# A nanobody against an Azospirillum transcriptional regulator

The target, a transcriptional regulator from Azospirillum sp. (possibly one domain of it): MKDEALSMAISKAGGVTRLAEALGITTEAVYQWERCPQRRVLAVVAATGGKVKAYQLRPDLYPAPAPRKRRAPLDTPKQQSAQP

The starting binder, a 117-residue nanobody: QVQLQESGGGLVQAGGSLRLSCKASGITVSKYIMTWYRQAPGKERELVALILLLGNTATVDSVKGRFTISRDNVQNTVYLEMNNLKPEDTAVYYCNAYSDRRNEEYWGQGTQVTVSS

The site comprised two helical stretches of the target, one carrying R18, E21, A22 and L23, the other R39, R40, L42, A43, A46 and A47, plus the loop residues G24, I25 and T26. Every structure and outcome here was computed, and no binding was measured.

Numbering is sequential along each chain, without an antibody scheme. All swaps were made in the binder, on the best design so far, called the template.

## CDR2 and CDR3

Round 1 made the CDR2 swaps L50F and L52F. Neither leucine had known partners, since the starting binder could not be placed reliably on the target. The pair was predicted to reduce affinity. The variant also lacked a reliable placement, so contacts offered no explanation.

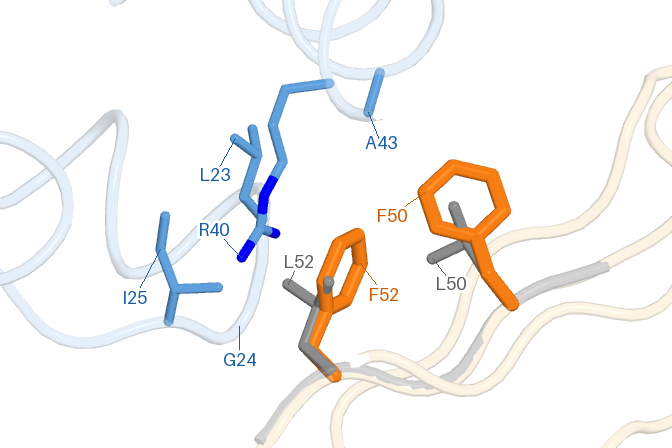
L50F and L52F near target L23, R40 and A43, with the old binder laid onto the new pose (old side chains gray, new orange, target residues blue). Each close-up shows one of several predicted models, with close polar atoms joined by dashes; the text follows the consensus of the predictions, so the two can differ.

Round 2 tried N56Q in CDR2 and Y98E in CDR3, again with no known contacts beforehand. Together they greatly improved predicted affinity and became the template. Q56 lay against target A46 and A47, while E98 formed salt bridges with target R39 and R40. Glutamine's extra reach or glutamate's complementary charge may have anchored the binder, but neither was tested alone.

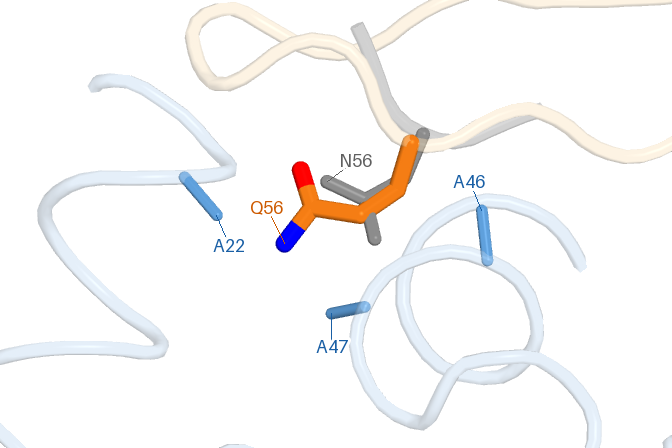
N56Q with target A22, A46 and A47.

Round 3 combined R101K and E105N in CDR3. R101 had shared a backbone hydrogen bond with target G24, and E105 had no lasting partner. I read the prediction as a gain for binding, and both swaps were carried forward. K101 rested on target I25 and T26, while N105 remained free. Lysine may have fitted the loop better, though removing a negative charge could also have helped.

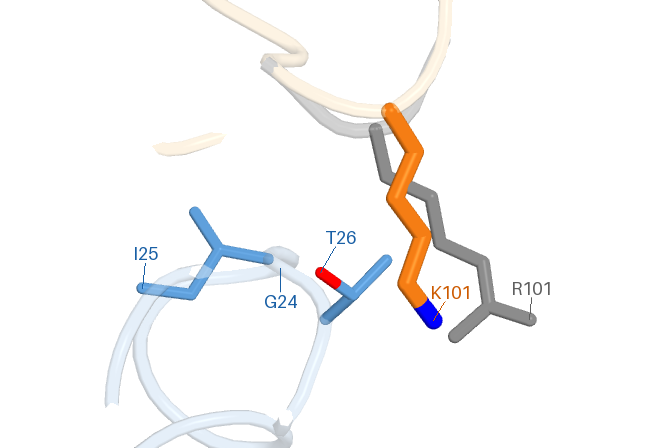
R101K with target G24, I25 and T26.

Round 4 made L54I and Q56L. L54 had covered target R18, E21 and A22, and Q56 target A46 and A47. This binder was expected to bind far less avidly than the template. L56 kept both alanines, but I54 reached only target A22, which binder L52 and L53 no longer packed against. Isoleucine's branching near the backbone, or the loss of glutamine's amide, may have unsettled CDR2.

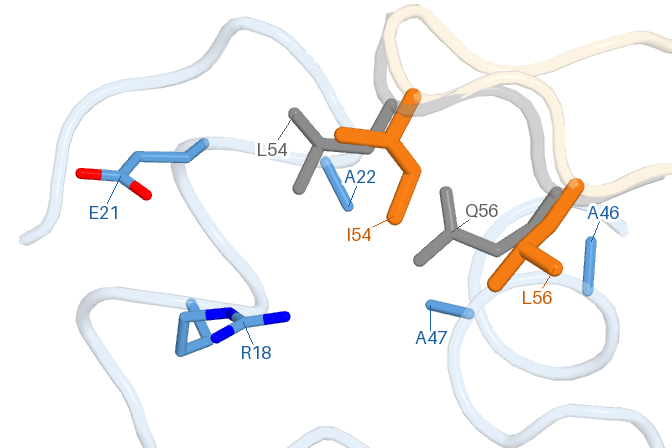
Q56L and L54I with target R18, E21, A22, A46 and A47.

## The rim and the target's arginines

Round 5 tried K31R in CDR1 and S99L in CDR3, replacing residues without steady target contacts. The pair was predicted to be affinity-neutral and was set aside. R31 found no partner, and L99 settled against target G24. Glycine has no side chain, so there was probably little for leucine to bury.

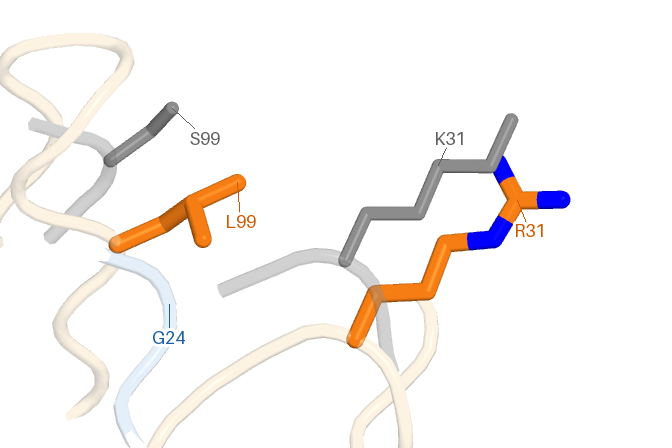
S99L and K31R with target G24.

Round 6 paired A58M with E98F. A58 had sat against target L42 and A46, and E98 had bridged to target R39 and R40. Predicted affinity stayed about level, and the template stood. M58 kept the same partners, while F98 only grazed target R40. Either the salt bridges were worth little or methionine compensated, a caution against crediting glutamate for round 2.

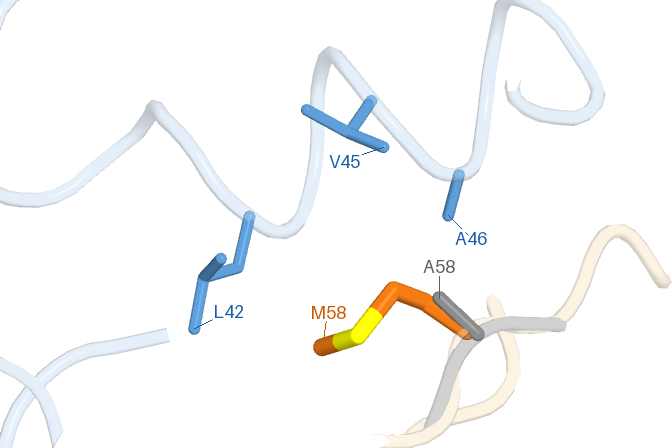
A58M with target L42, V45 and A46, the old binder laid onto the new pose.

## Around target A22, L23 and G24

Round 7 made I33V in CDR1 and L53I in CDR2. I33 had leaned on target L23, while L53 had touched target A22 and G24 and shared a backbone hydrogen bond with A22. To my eye the prediction was a gain, and this became the template.

V33 still met target L23, and I53 kept both interactions with target A22 but left G24. Binder D100 gained a backbone hydrogen bond with target G24 and stopped touching I25, while binder E98 lost its bridge to target R40. The swaps may have made room for CDR3 to pair with the target's loop.

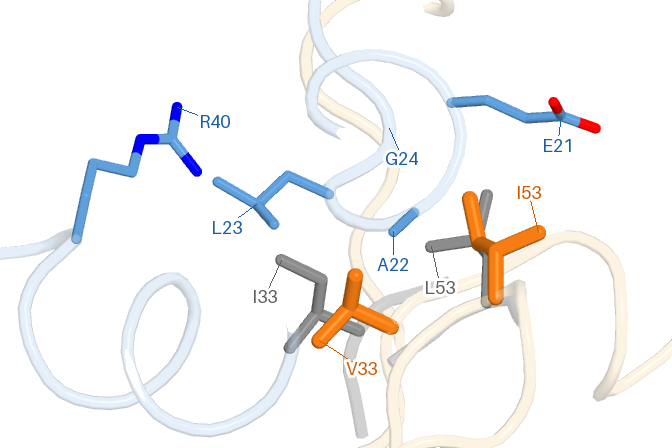
L53I and I33V with target E21, A22, L23, G24 and R40.

Round 8 tried L52G and L54Y. L52 had spanned both helical stretches, touching target A22, L23, A43, A46 and A47, while L54 lay over target R18, E21 and A22. The variant was expected to bind much less avidly, and it could no longer be placed reliably. Glycine probably emptied a central hydrophobic contact, although tyrosine's bulk may have contributed.

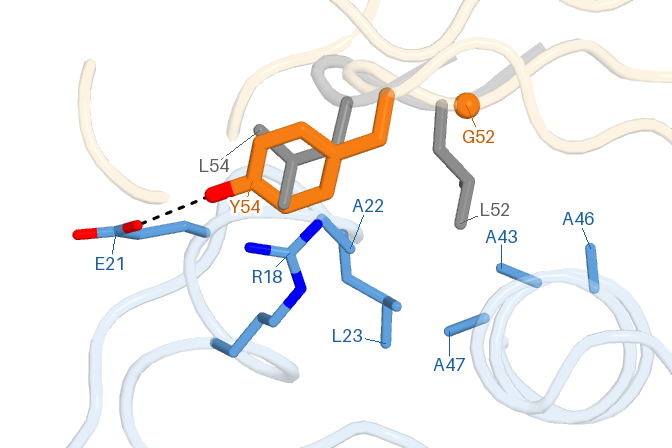
L52G and L54Y with target R18, E21, A22, L23, A43, A46 and A47.

Round 9 combined V33L and T59S. V33 had rested on target L23, and T59 had just brushed target L42. The modelled change was affinity-neutral and was not kept. L33 skimmed target L23 and R40, and S59 behaved like threonine. Binder E98 regained target R40 while binder Q56 lost target A47, changes that perhaps offset each other.

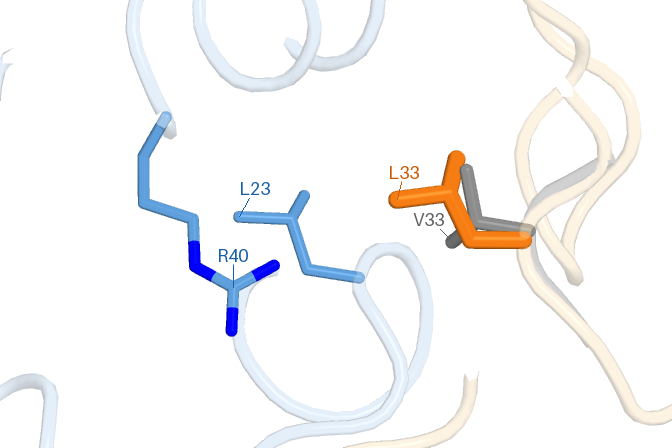
V33L with target L23 and R40, the old binder laid onto the new pose.

Round 10 made L52F and L54K, replacing the leucine between the target's helices and the one over target R18, E21 and A22. The pair sharply weakened predicted affinity, leaving no dependable pose. Phenylalanine may have been too bulky for the central position, which would also fit round 1, but lysine near target R18 was another suspect.

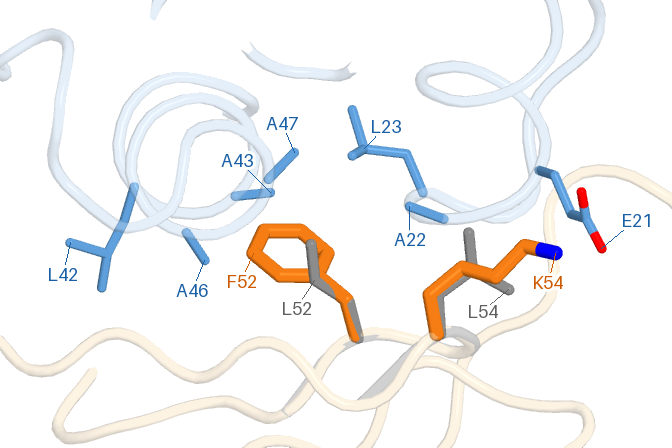
L52F and L54K with target E21, A22, L23, L42, A43, A46 and A47, the variant laid onto the earlier design's pose.

Round 11 tried V33I and L54A, at the contacts with target L23 and with target R18, E21 and A22, respectively. I counted the prediction as a large loss. I33 still touched target L23, but A54 had no steady partner. Binder I53 stopped packing on target A22, binder Q56 left target A47, and the backbone bond from binder D100 to target G24 disappeared. Either swap might have started this broad loosening.

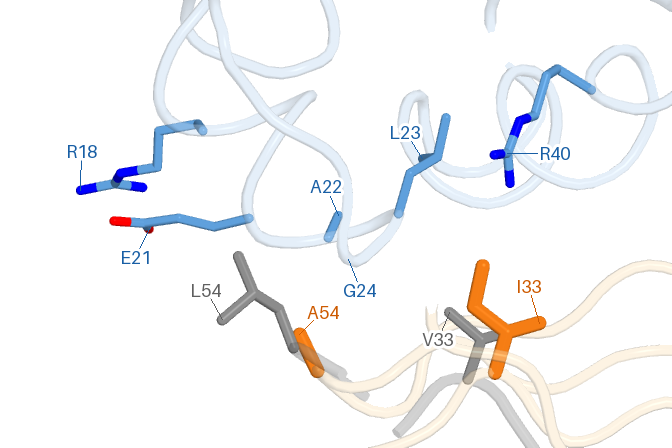
V33I and L54A with target R18, E21, A22, L23, G24 and R40.

## The CDR3 tip and the edges of CDR2

Round 12 made R102L and N103G in CDR3, where neither residue had held the target steadily. The variant was expected to bind about as avidly as the template, which stayed. The replacements made no lasting contacts either, presumably because they lay outside the interface.

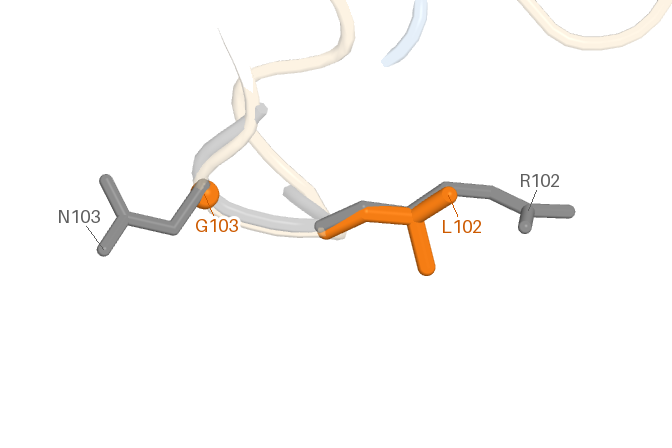
R102L and N103G, with no target residue close enough to be drawn.

Round 13 paired I53W with L54E. I53 had packed against target A22 and bonded to its backbone, and L54 had covered target R18, E21 and A22. The pair was predicted to reduce affinity greatly. The binder shifted, with W53 touching target E21 and A22 and hydrogen-bonding to their backbones, while E54 had no steady partner. Binder Q56 gained a bond to the backbone of target A47, but binder L52 lost target L23. The new bonds apparently could not repay the disturbed packing.

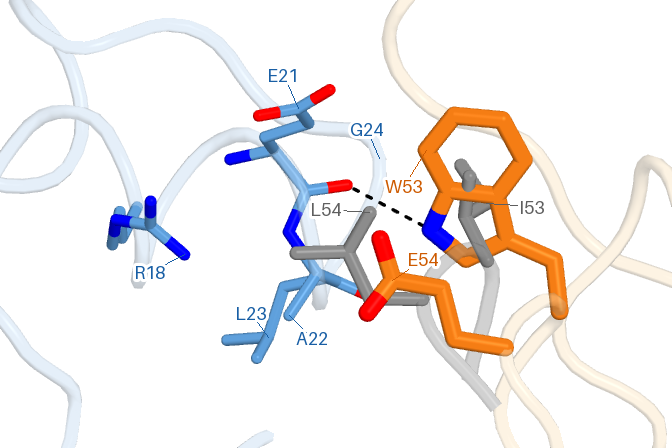
I53W and L54E with target R18, E21, A22, L23 and G24.

Round 14 tried V33I and Q56N, both returns to starting residues. V33 had touched target L23, and Q56 target A46 and A47. Predicted affinity fell steeply. Those contacts survived, and N56 even added a hydrogen bond to the backbone of target A46. However, binder D100 traded its backbone bond with target G24 for contact with I25. That bond had also vanished in round 11, casting suspicion on I33, though the shorter amide at 56 could have mattered too.

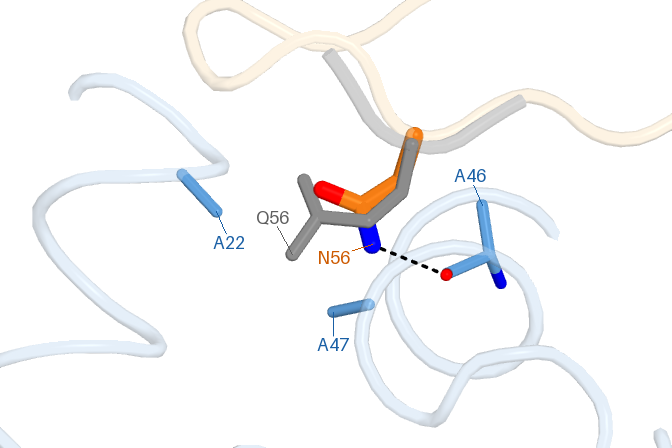
Q56N with target A22, A46 and A47.

Round 15 made L54S and T57S. L54 had lain across target R18, E21 and A22, and T57 had grazed target A46. As I saw it, the prediction was a non-event, and the template stood. S54 touched only target A22, S57 still grazed target A46, and binder Q56 gained hydrogen bonds to the backbones of target A46 and A47. Those bonds may have compensated for lost packing. Leucine at 54 was evidently not indispensable, so the earlier losses could not simply be blamed on its removal.

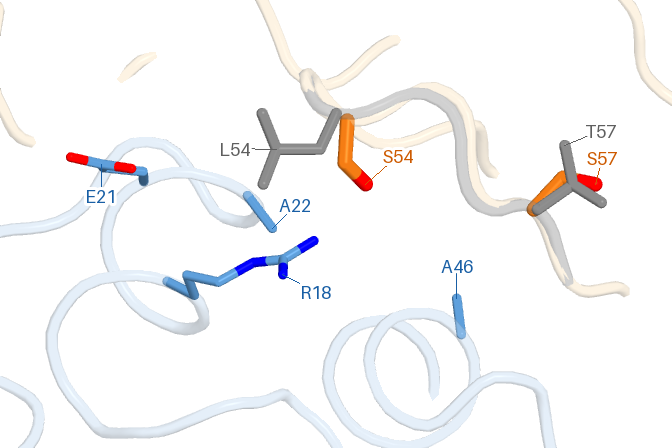
L54S and T57S with target R18, E21, A22 and A46.

Round 16 combined D100E and R102L. D100 had made a backbone bond with target G24 and a salt bridge with target R40, while R102 had no steady partner. The variant was expected to bind about as avidly as the template and was not adopted. E100 preserved both interactions and added contact with target I25, while L102 stayed free. Either acid seemed to reach the arginine.

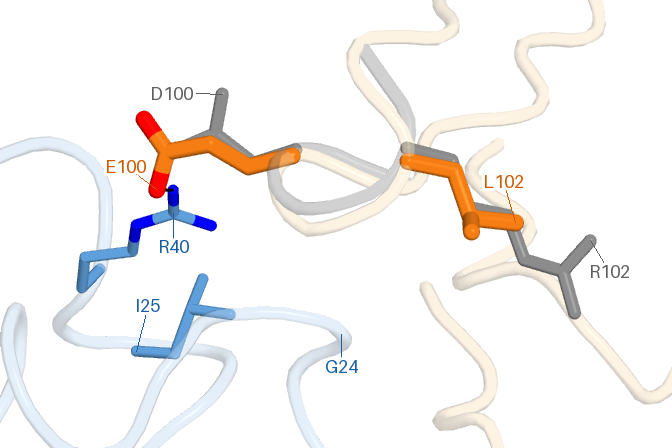
D100E and R102L with target G24, I25 and R40.

## What this target wants from a binder

The best design came from round 7 and carried I33V, L53I, N56Q, Y98E, R101K and E105N. It had a confidently modelled interface and was predicted to bind far better than the start.

Its sequence: QVQLQESGGGLVQAGGSLRLSCKASGITVSKYVMTWYRQAPGKERELVALILILGQTATVDSVKGRFTISRDNVQNTVYLEMNNLKPEDTAVYYCNAESDKRNENYWGQGTQVTVSS

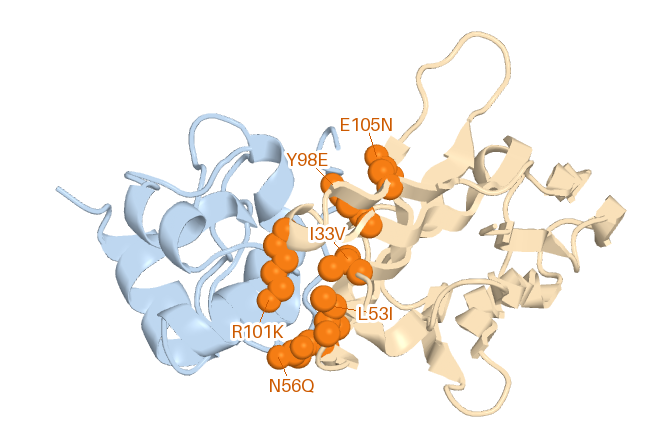
The whole complex, with the target pale blue, the binder pale orange and side chains that differ from the start as orange spheres.

The predictions favored an aliphatic patch against the target's alanine-rich helices. Binder L52 was its centre, supported by V33 on target L23, L50 on target L42 and A43, framework L47 on target L42, and A58 on target L42 and A46. They also favored isoleucine at binder position 53, beside target A22, and glutamine at 56, over target A46 and A47. Leucine suited 54, although serine was tolerated alongside T57S.

In CDR3, the preferred design paired the backbones of D100 and K101 with target G24. Acids at binder positions 98 and 100 complemented target R39 and R40, though the one at 98 appeared replaceable. Swaps at binder positions 31, 99, 102 and 103 made little predicted difference.

Because swaps always came in pairs, each warning is provisional. The predictions argued against glycine or phenylalanine at binder position 52, tryptophan at 53, aromatic or charged residues at 54, leucine or asparagine at 56, and a return to isoleucine at 33.